Side-Chain Preferences of a Minibinder Against a Phosphoesterase

An aromatic phenylalanine, set between an aspartate and an arginine, distinguished the loops of the phosphoesterase site considered here. Mutations were introduced into an 83-residue minibinder, and each variant was compared with the parent sequence, the best design up to that point. All structures and effects came from structure prediction, and binding was never measured.

Target sequence: MKALILSDSHGLTELLEVISKRHREDVDLMIHCGDSELEIDAKELQGFHVVRGNCDFRGEFPEEFIHQENDVKIYATHGHLYGIKQTLQKLHYRCRELGATIACFGHSHMLGAEVIDGILFINPGSILLPRMRKEKTYAIIDTYGKSAKVIFYSIDGKELLSSSFDLNQ

Starting binder: MTPEEAVAQVKARSTDEDVKQMAQLFIYHLKRLRKSGGDPEMLAAIRDNYEEAAEYMQGRPQFAALRPHAEALDRLISEAERQ

Here is the predicted structure of the unmutated complex.
């Protein structure tokens, strides 16, 4: 299964469409991890499963998205309700409650991927306001069995980083 | 002139895409602030966005024309937070 993950677009419209058109025929899922700051019916969000971030209006987007496919359960949330700028502990606990194997989140604008206790935590960075690195980014996750490959792209579609992870406990 | 109209002039005169995008973000949040009615959740969201934007602009000279407007937005958010 392939999933396109992006986040923290903060009112951008055209770039969402560009990235969507670039990958939508090649991926099975498209996830926006919040702070889109668009209306829930914005055409630029079509095809995305969008979660609510701290900059979005209350009640328009769901706070979480859950997808099960074979041995993989993806949990997506923005992260602001879990204090992810300080720690992943609360998000990790929620993932264990859900039996999630992959957690996608945003909020910090800092791209990253790491495994903690068999759970892959992915932040795609921001397509507008990246932190720590200069690149504006998104990610694609490719899962097969209990393994995952994560590729980070710059917004122009160039691969920046890729890593493979084992999701076994 | 509204604060949003002042930022729109910076956006219109710039040739730097990063500056244009940041200016549009400021315009959006100035409008949200005016419509907030003092809602603490909306004010917190606007404050969070301002701080992310300010950190992104820090040390980047292309944003010089936006800095007075960032300071104005900071003051307007603070005024709303005190009410």
């Amino acid at each position: 299964m392939k999933a396109l993950i992006l986040s923290d677009s903060h009112g951008l419209t055209e770039l969402l469409e560009v990235i969507s058109k670039r990958h939508r025929e090649d991926v099975d899922l498209m996830i926006h991890c919040g702070d889109s700051e668009l209306e829930i019916d914005a055409k630029e969000l079509q095809g995305f499963h969008v979660v609510r971030g701290n900059c979005d209006f209350r009640g328009e987007f769901p706070e979480e998205f859950i997808h099960q496919e074979n041995d993989v359960k993806i949990y997506a949330t923005h992260g602001h309700l879990y204090g992810i700028k300080q720690t992943l502990q609360k998000l990790h606990y929620r993932c264990r409650e859900l039996g999630a194997t992959i957690a996608c989140f945003g909020h910090s604008h800092m791209l990253g991927a790491e495994v903690i206790d068999g759970i892959l935590f992915i932040n795609p960075g921001s397509i507008l306001l990246p932190r720590m690195r200069k690149e504006k980014t998104y990610a694609i996750i490719d899962t097969y069995g209990k393994s995952a490959k994560v590729i980070f792209y710059s917004i122009d579609g160039k691969e920046l980083l890729s890593s493979s992870f084992d999701l076994n406990q | 002139m509204t604060p949003e109209e002042a930022v729109a002039q910076v956006k219109a005169r710039s040739t730097d895409e990063d500056v244009k995008q940041m200016a549009q973000l400021f315009i959006y949040h100035l409008k949200r602030l005016r419509k907030s009615g003092g809602d603490p959740e909306m004010l917190a969201a606007i404050r969070d966005n301002y701080e992310e934007a300010a950190e992104y602009m820090q040390g980047r000279p292309q944003f010089a024309a936006l800095r007075p407007h960032a300071e104005a937005l900071d003051r307007l958010i603070s005024e709303a937070e005190r009410q």

1. D48K and Y56F altered helix 3 of the starting binder, which had no reliable placement on the target. Together they gave a compromised predicted affinity and were discarded. The variant could not be placed either, so no contact explained the decline.

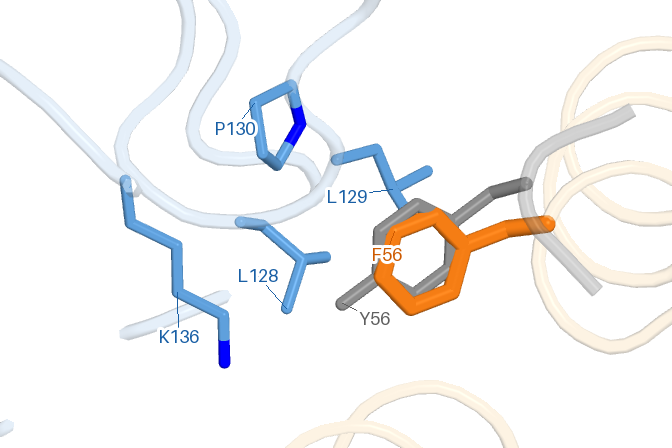
Y56F near target L128, L129, P130 and K136, with the old side chain in gray, the new in orange and target residues in blue. These views use one predicted model apiece and draw its polar contacts as dashes; only those that persist from model to model count as bonds in the text.

2. M42E and A45Q introduced polar side chains at two helix 3 positions without established contacts. Predicted binding was down against the parent sequence, which was retained. The binding mode remained uncertain, and neither mutation could be singled out.

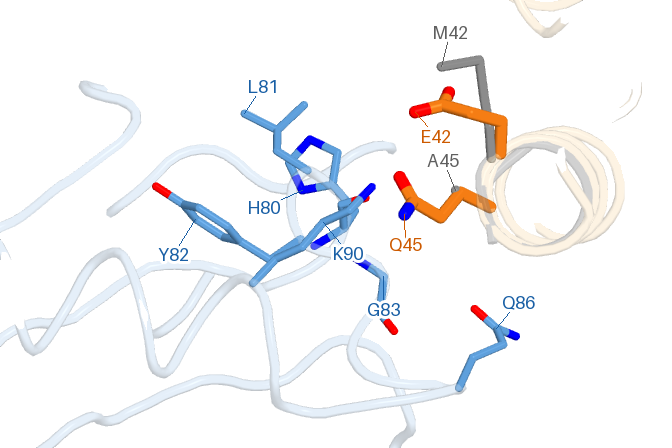
M42E and A45Q near target H80, L81 and Y82, with the old binder superposed on the new pose.

3. Y28F removed a hydroxyl from a helix 2 residue whose partners were undefined. It made essentially no difference to predicted binding and was not adopted. Without a dependable complex, this said little about the hydroxyl.

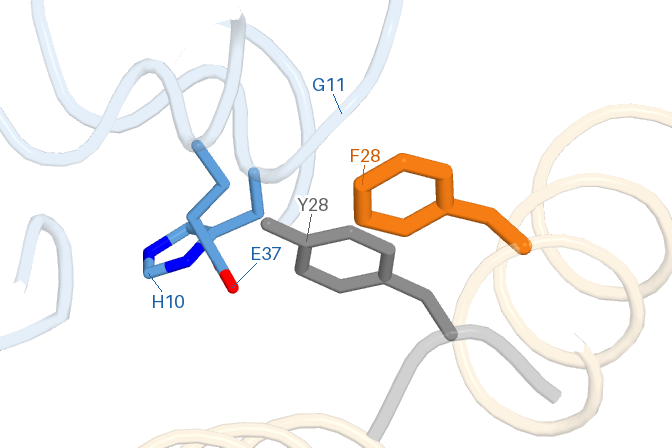
Y28F near target H10, G11 and E37.

4. I46V and D48A shortened two helix 3 side chains, neither with assignable contacts. Modelled affinity improved, and both were carried forward. The binder now had a defined position, with V46 grazing target F57 and A48 grazing target N54 and C55. Reduced bulk or charge may have let the helix settle, although the mutations were not separated.

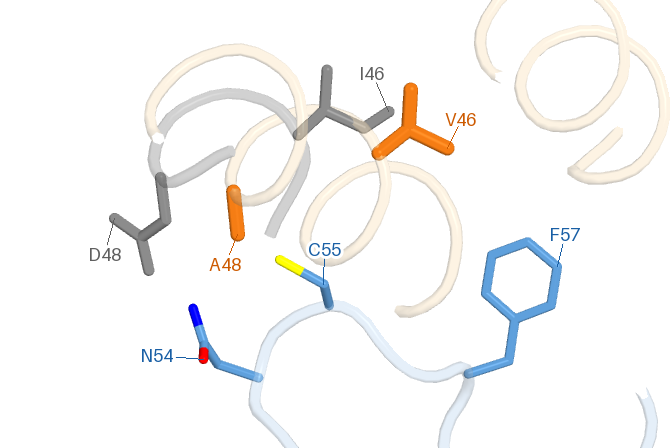
I46V and D48A with target N54, C55 and F57.

5. Y28H replaced a tyrosine that lay against target G11 and E37 and hydrogen-bonded to the E37 backbone. Predicted binding was up, and the mutation was kept. H28 preserved both packing contacts and hydrogen-bonded to the E37 side chain, suggesting that the compact imidazole suited this carboxylate.

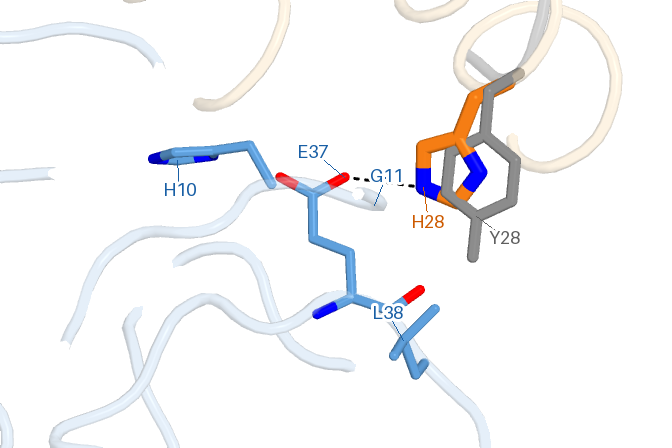
Y28H with target H10, G11, E37 and L38.

6. E41R reversed the charge of a helix 3 glutamate that rested on target R58 and formed a salt bridge with it. This made predicted binding weaker and was rejected. R41 contacted target F57 instead, probably repelled by R58. Binder L25 and N49 gained contacts, but Q21 and A45 lost packing, and the salt bridge from binder K35 to target E39 disappeared.

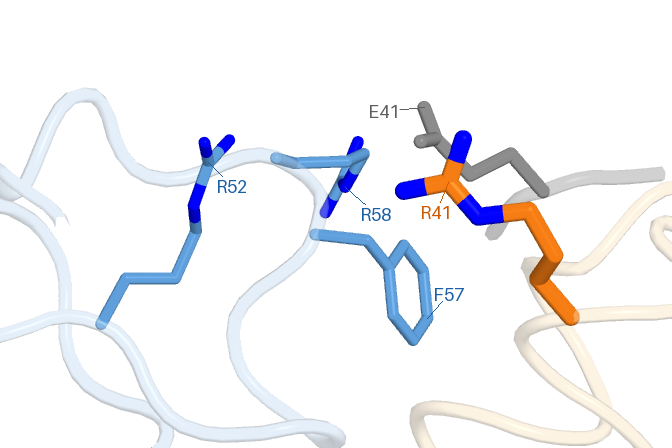
E41R with target R52, F57 and R58.

7. M42H exchanged a helix 3 methionine that lay against target F57. Computed affinity improved, and H42 entered the parent sequence. It touched the same residue, so the contacts alone did not explain the gain; a small polar ring may have fitted well beside the phenylalanine.

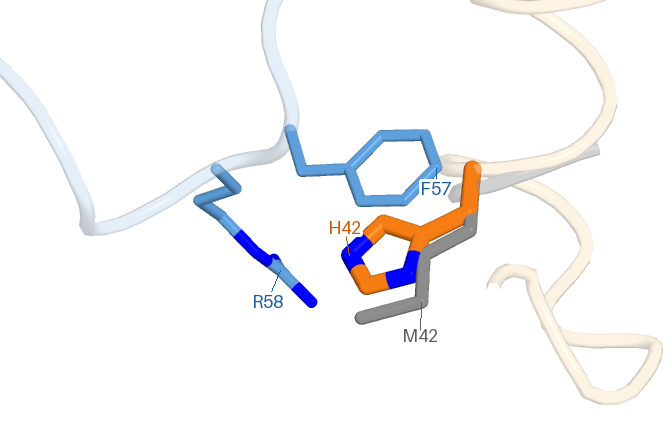
M42H with target F57 and R58.

8. M22I and E52D were introduced together. M22, in helix 2, only brushed target L129, whereas E52, in helix 3, contacted target H109 and formed salt bridges with K85 and R131. Predicted binding was up, and both were retained. I22 remained marginal, while D52 kept H109 and R131, lost K85 and approached the like-charged target D35. Binder E41 gained a salt bridge to target R52, and binder N49 reached target H10. These indirect gains may have outweighed the less favorable charges.

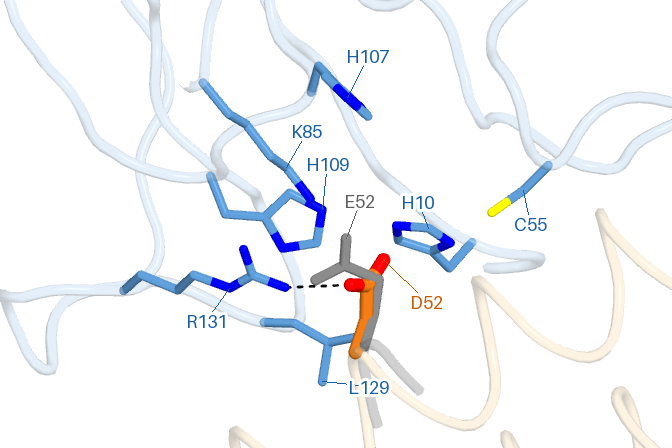
E52D with target H10, K85, H109 and R131.

9. Y56H replaced a helix 3 tyrosine resting on target L129 and P130. It made predicted binding much weaker and was discarded. H56 touched both residues still, but the smaller, more polar ring presumably covered this nonpolar patch less effectively.

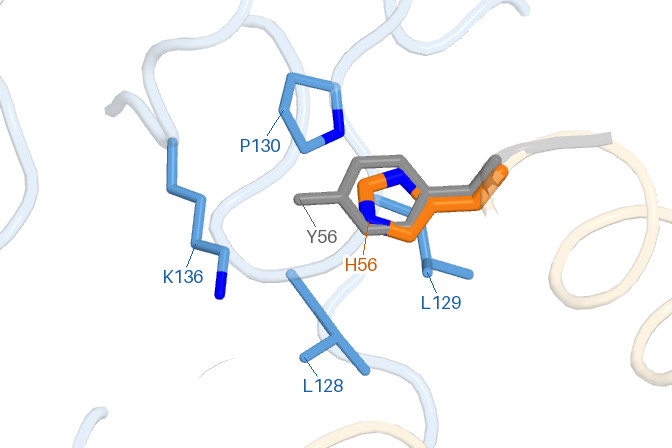
Y56H with target L128, L129, P130 and K136.

10. A45Q, now tested alone, enlarged an alanine nestled against target C55 and F57. Modelled affinity was severely compromised, and alanine was retained. Q45 contacted only C55, while binder Q21, R32 and K35 lost interactions with target L128, E37 and E39, respectively. The longer side chain probably displaced the binder from a close fit.

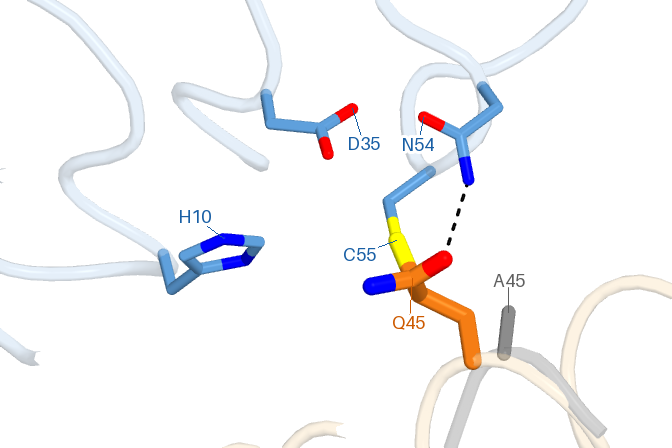
A45Q with target H10, D35, N54 and C55, with the old binder superposed on the new pose.

11. H42F substituted a larger, nonpolar ring for the histidine touching target F57. Predicted binding was sharply down, and the parent sequence stood. F42 still reached F57, but binder A45 and V46 no longer did, and the salt bridge from binder K35 to target E39 was lost. Bulkier than histidine and stiffer than methionine, phenylalanine may have crowded out its neighbors.

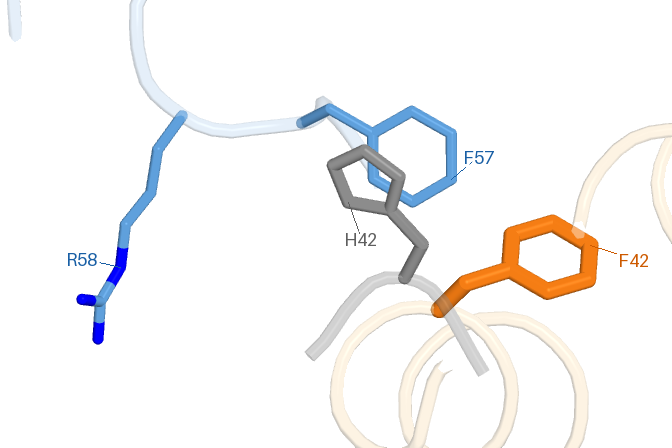
H42F with target F57 and R58.

12. N49S shortened a helix 3 asparagine that hydrogen-bonded to target H10 and E37 and lay against both, as well as C55. This made predicted binding much stronger and was carried forward. S49 kept only the E37 hydrogen bond and the C55 contact, while binder D52 now reached H10. Serine probably allowed a closer fit while still satisfying the carboxylate.

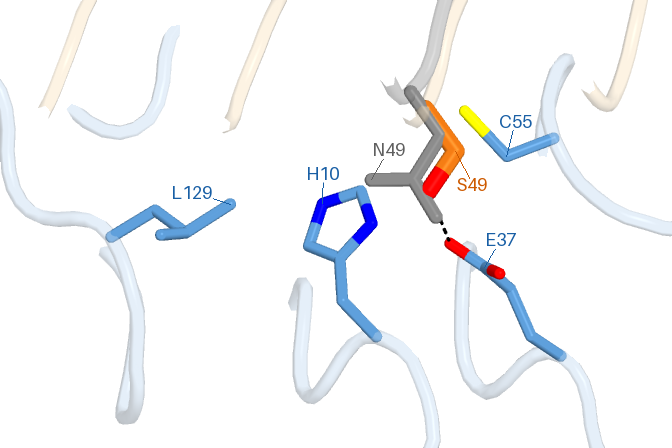
N49S with target H10, E37, C55 and L129.

13. L25S and D52M changed two residues touching target H10: L25 in helix 2, and D52, which also contacted target H109 and lay near D35. Computed affinity was compromised, and neither was kept. S25 hydrogen-bonded to the H10 backbone, while M52 retained H10, lost H109 and removed the like-charge pairing. Nearby contacts rearranged, and binder H28 lost a hydrogen bond to target E37. Lost packing may have outweighed the gains, but neither mutation was isolated.

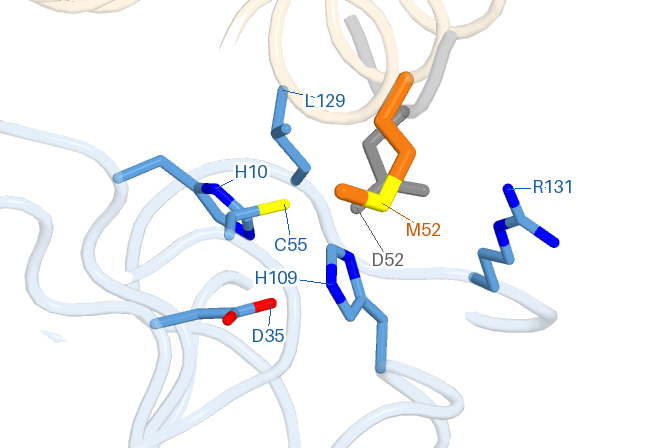
D52M with target H10, D35, H109 and R131.

14. A45P and S49P placed prolines in helix 3, where A45 touched target C55 and F57, and S49 touched C55 and hydrogen-bonded to E37. Predicted binding was far down, and the variant was rejected. The binder could no longer be placed reliably, probably because proline, lacking a backbone amide hydrogen, disrupted the helix.

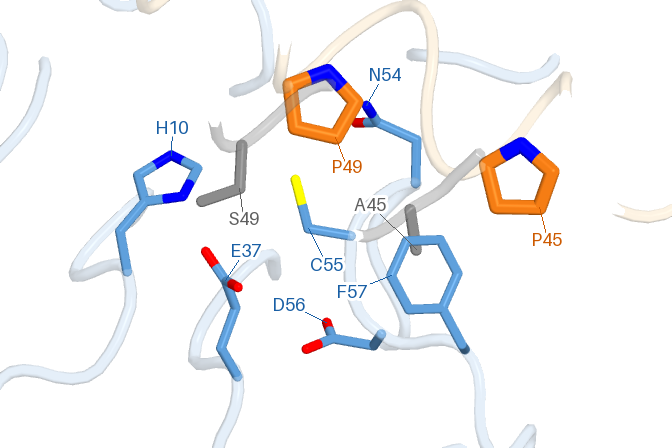
A45P and S49P with target H10, E37, C55 and F57.

15. I22V trimmed an isoleucine that scarcely reached target L129. Predicted binding was about the same, and the parent sequence was unchanged. V22 was equally peripheral, consistent with a minor role for this position.

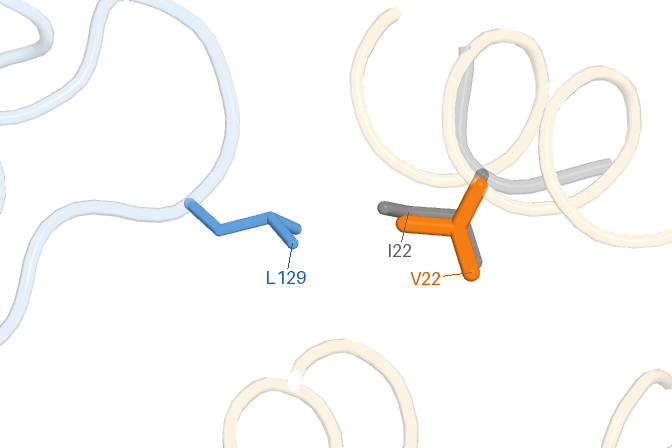
I22V with target L129.

The best design was therefore variant 12, carrying M22I, Y28H, M42H, I46V, D48A, N49S and E52D. It had a confidently modelled interface and far stronger predicted binding than the starting binder.

Final binder: MTPEEAVAQVKARSTDEDVKQIAQLFIHHLKRLRKSGGDPEHLAAVRASYEDAAEYMQGRPQFAALRPHAEALDRLISEAERQ

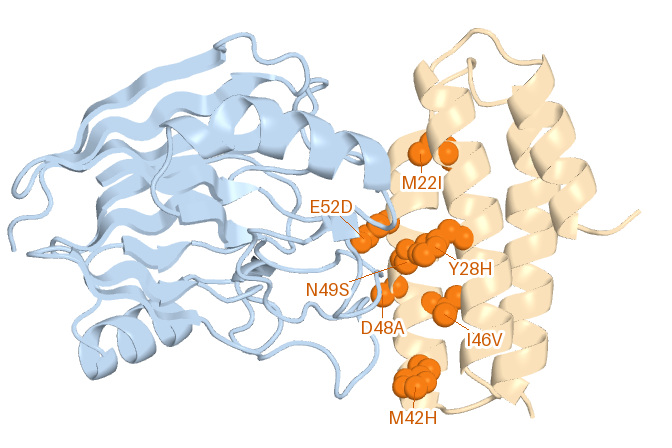
The final complex, with the target in pale blue, the binder in pale orange and side chains differing from the start as orange spheres.

Overall, the predictions favored compact binder residues around target C55 and F57: histidine at 42, alanine at 45 and serine at 49, with V46 supported only alongside A48. Target E37 was best served by hydrogen bonds from binder H28 and S49, and the nonpolar L129 and P130 by tyrosine at binder position 56. Binder L25 and D52 lay against target H10, while position 22 tolerated either isoleucine or valine.

An acidic residue was favored at binder position 41, facing target R52 and R58. Further modelled salt bridges, not tested directly, joined binder D18, R32, K35, D39 and E55 to target K136, E37, E39, R58 and R131, respectively. The predictions disfavored arginine at binder position 41, phenylalanine at 42, glutamine at 45, histidine at 56, the combination of S25 and M52, and paired prolines in helix 3.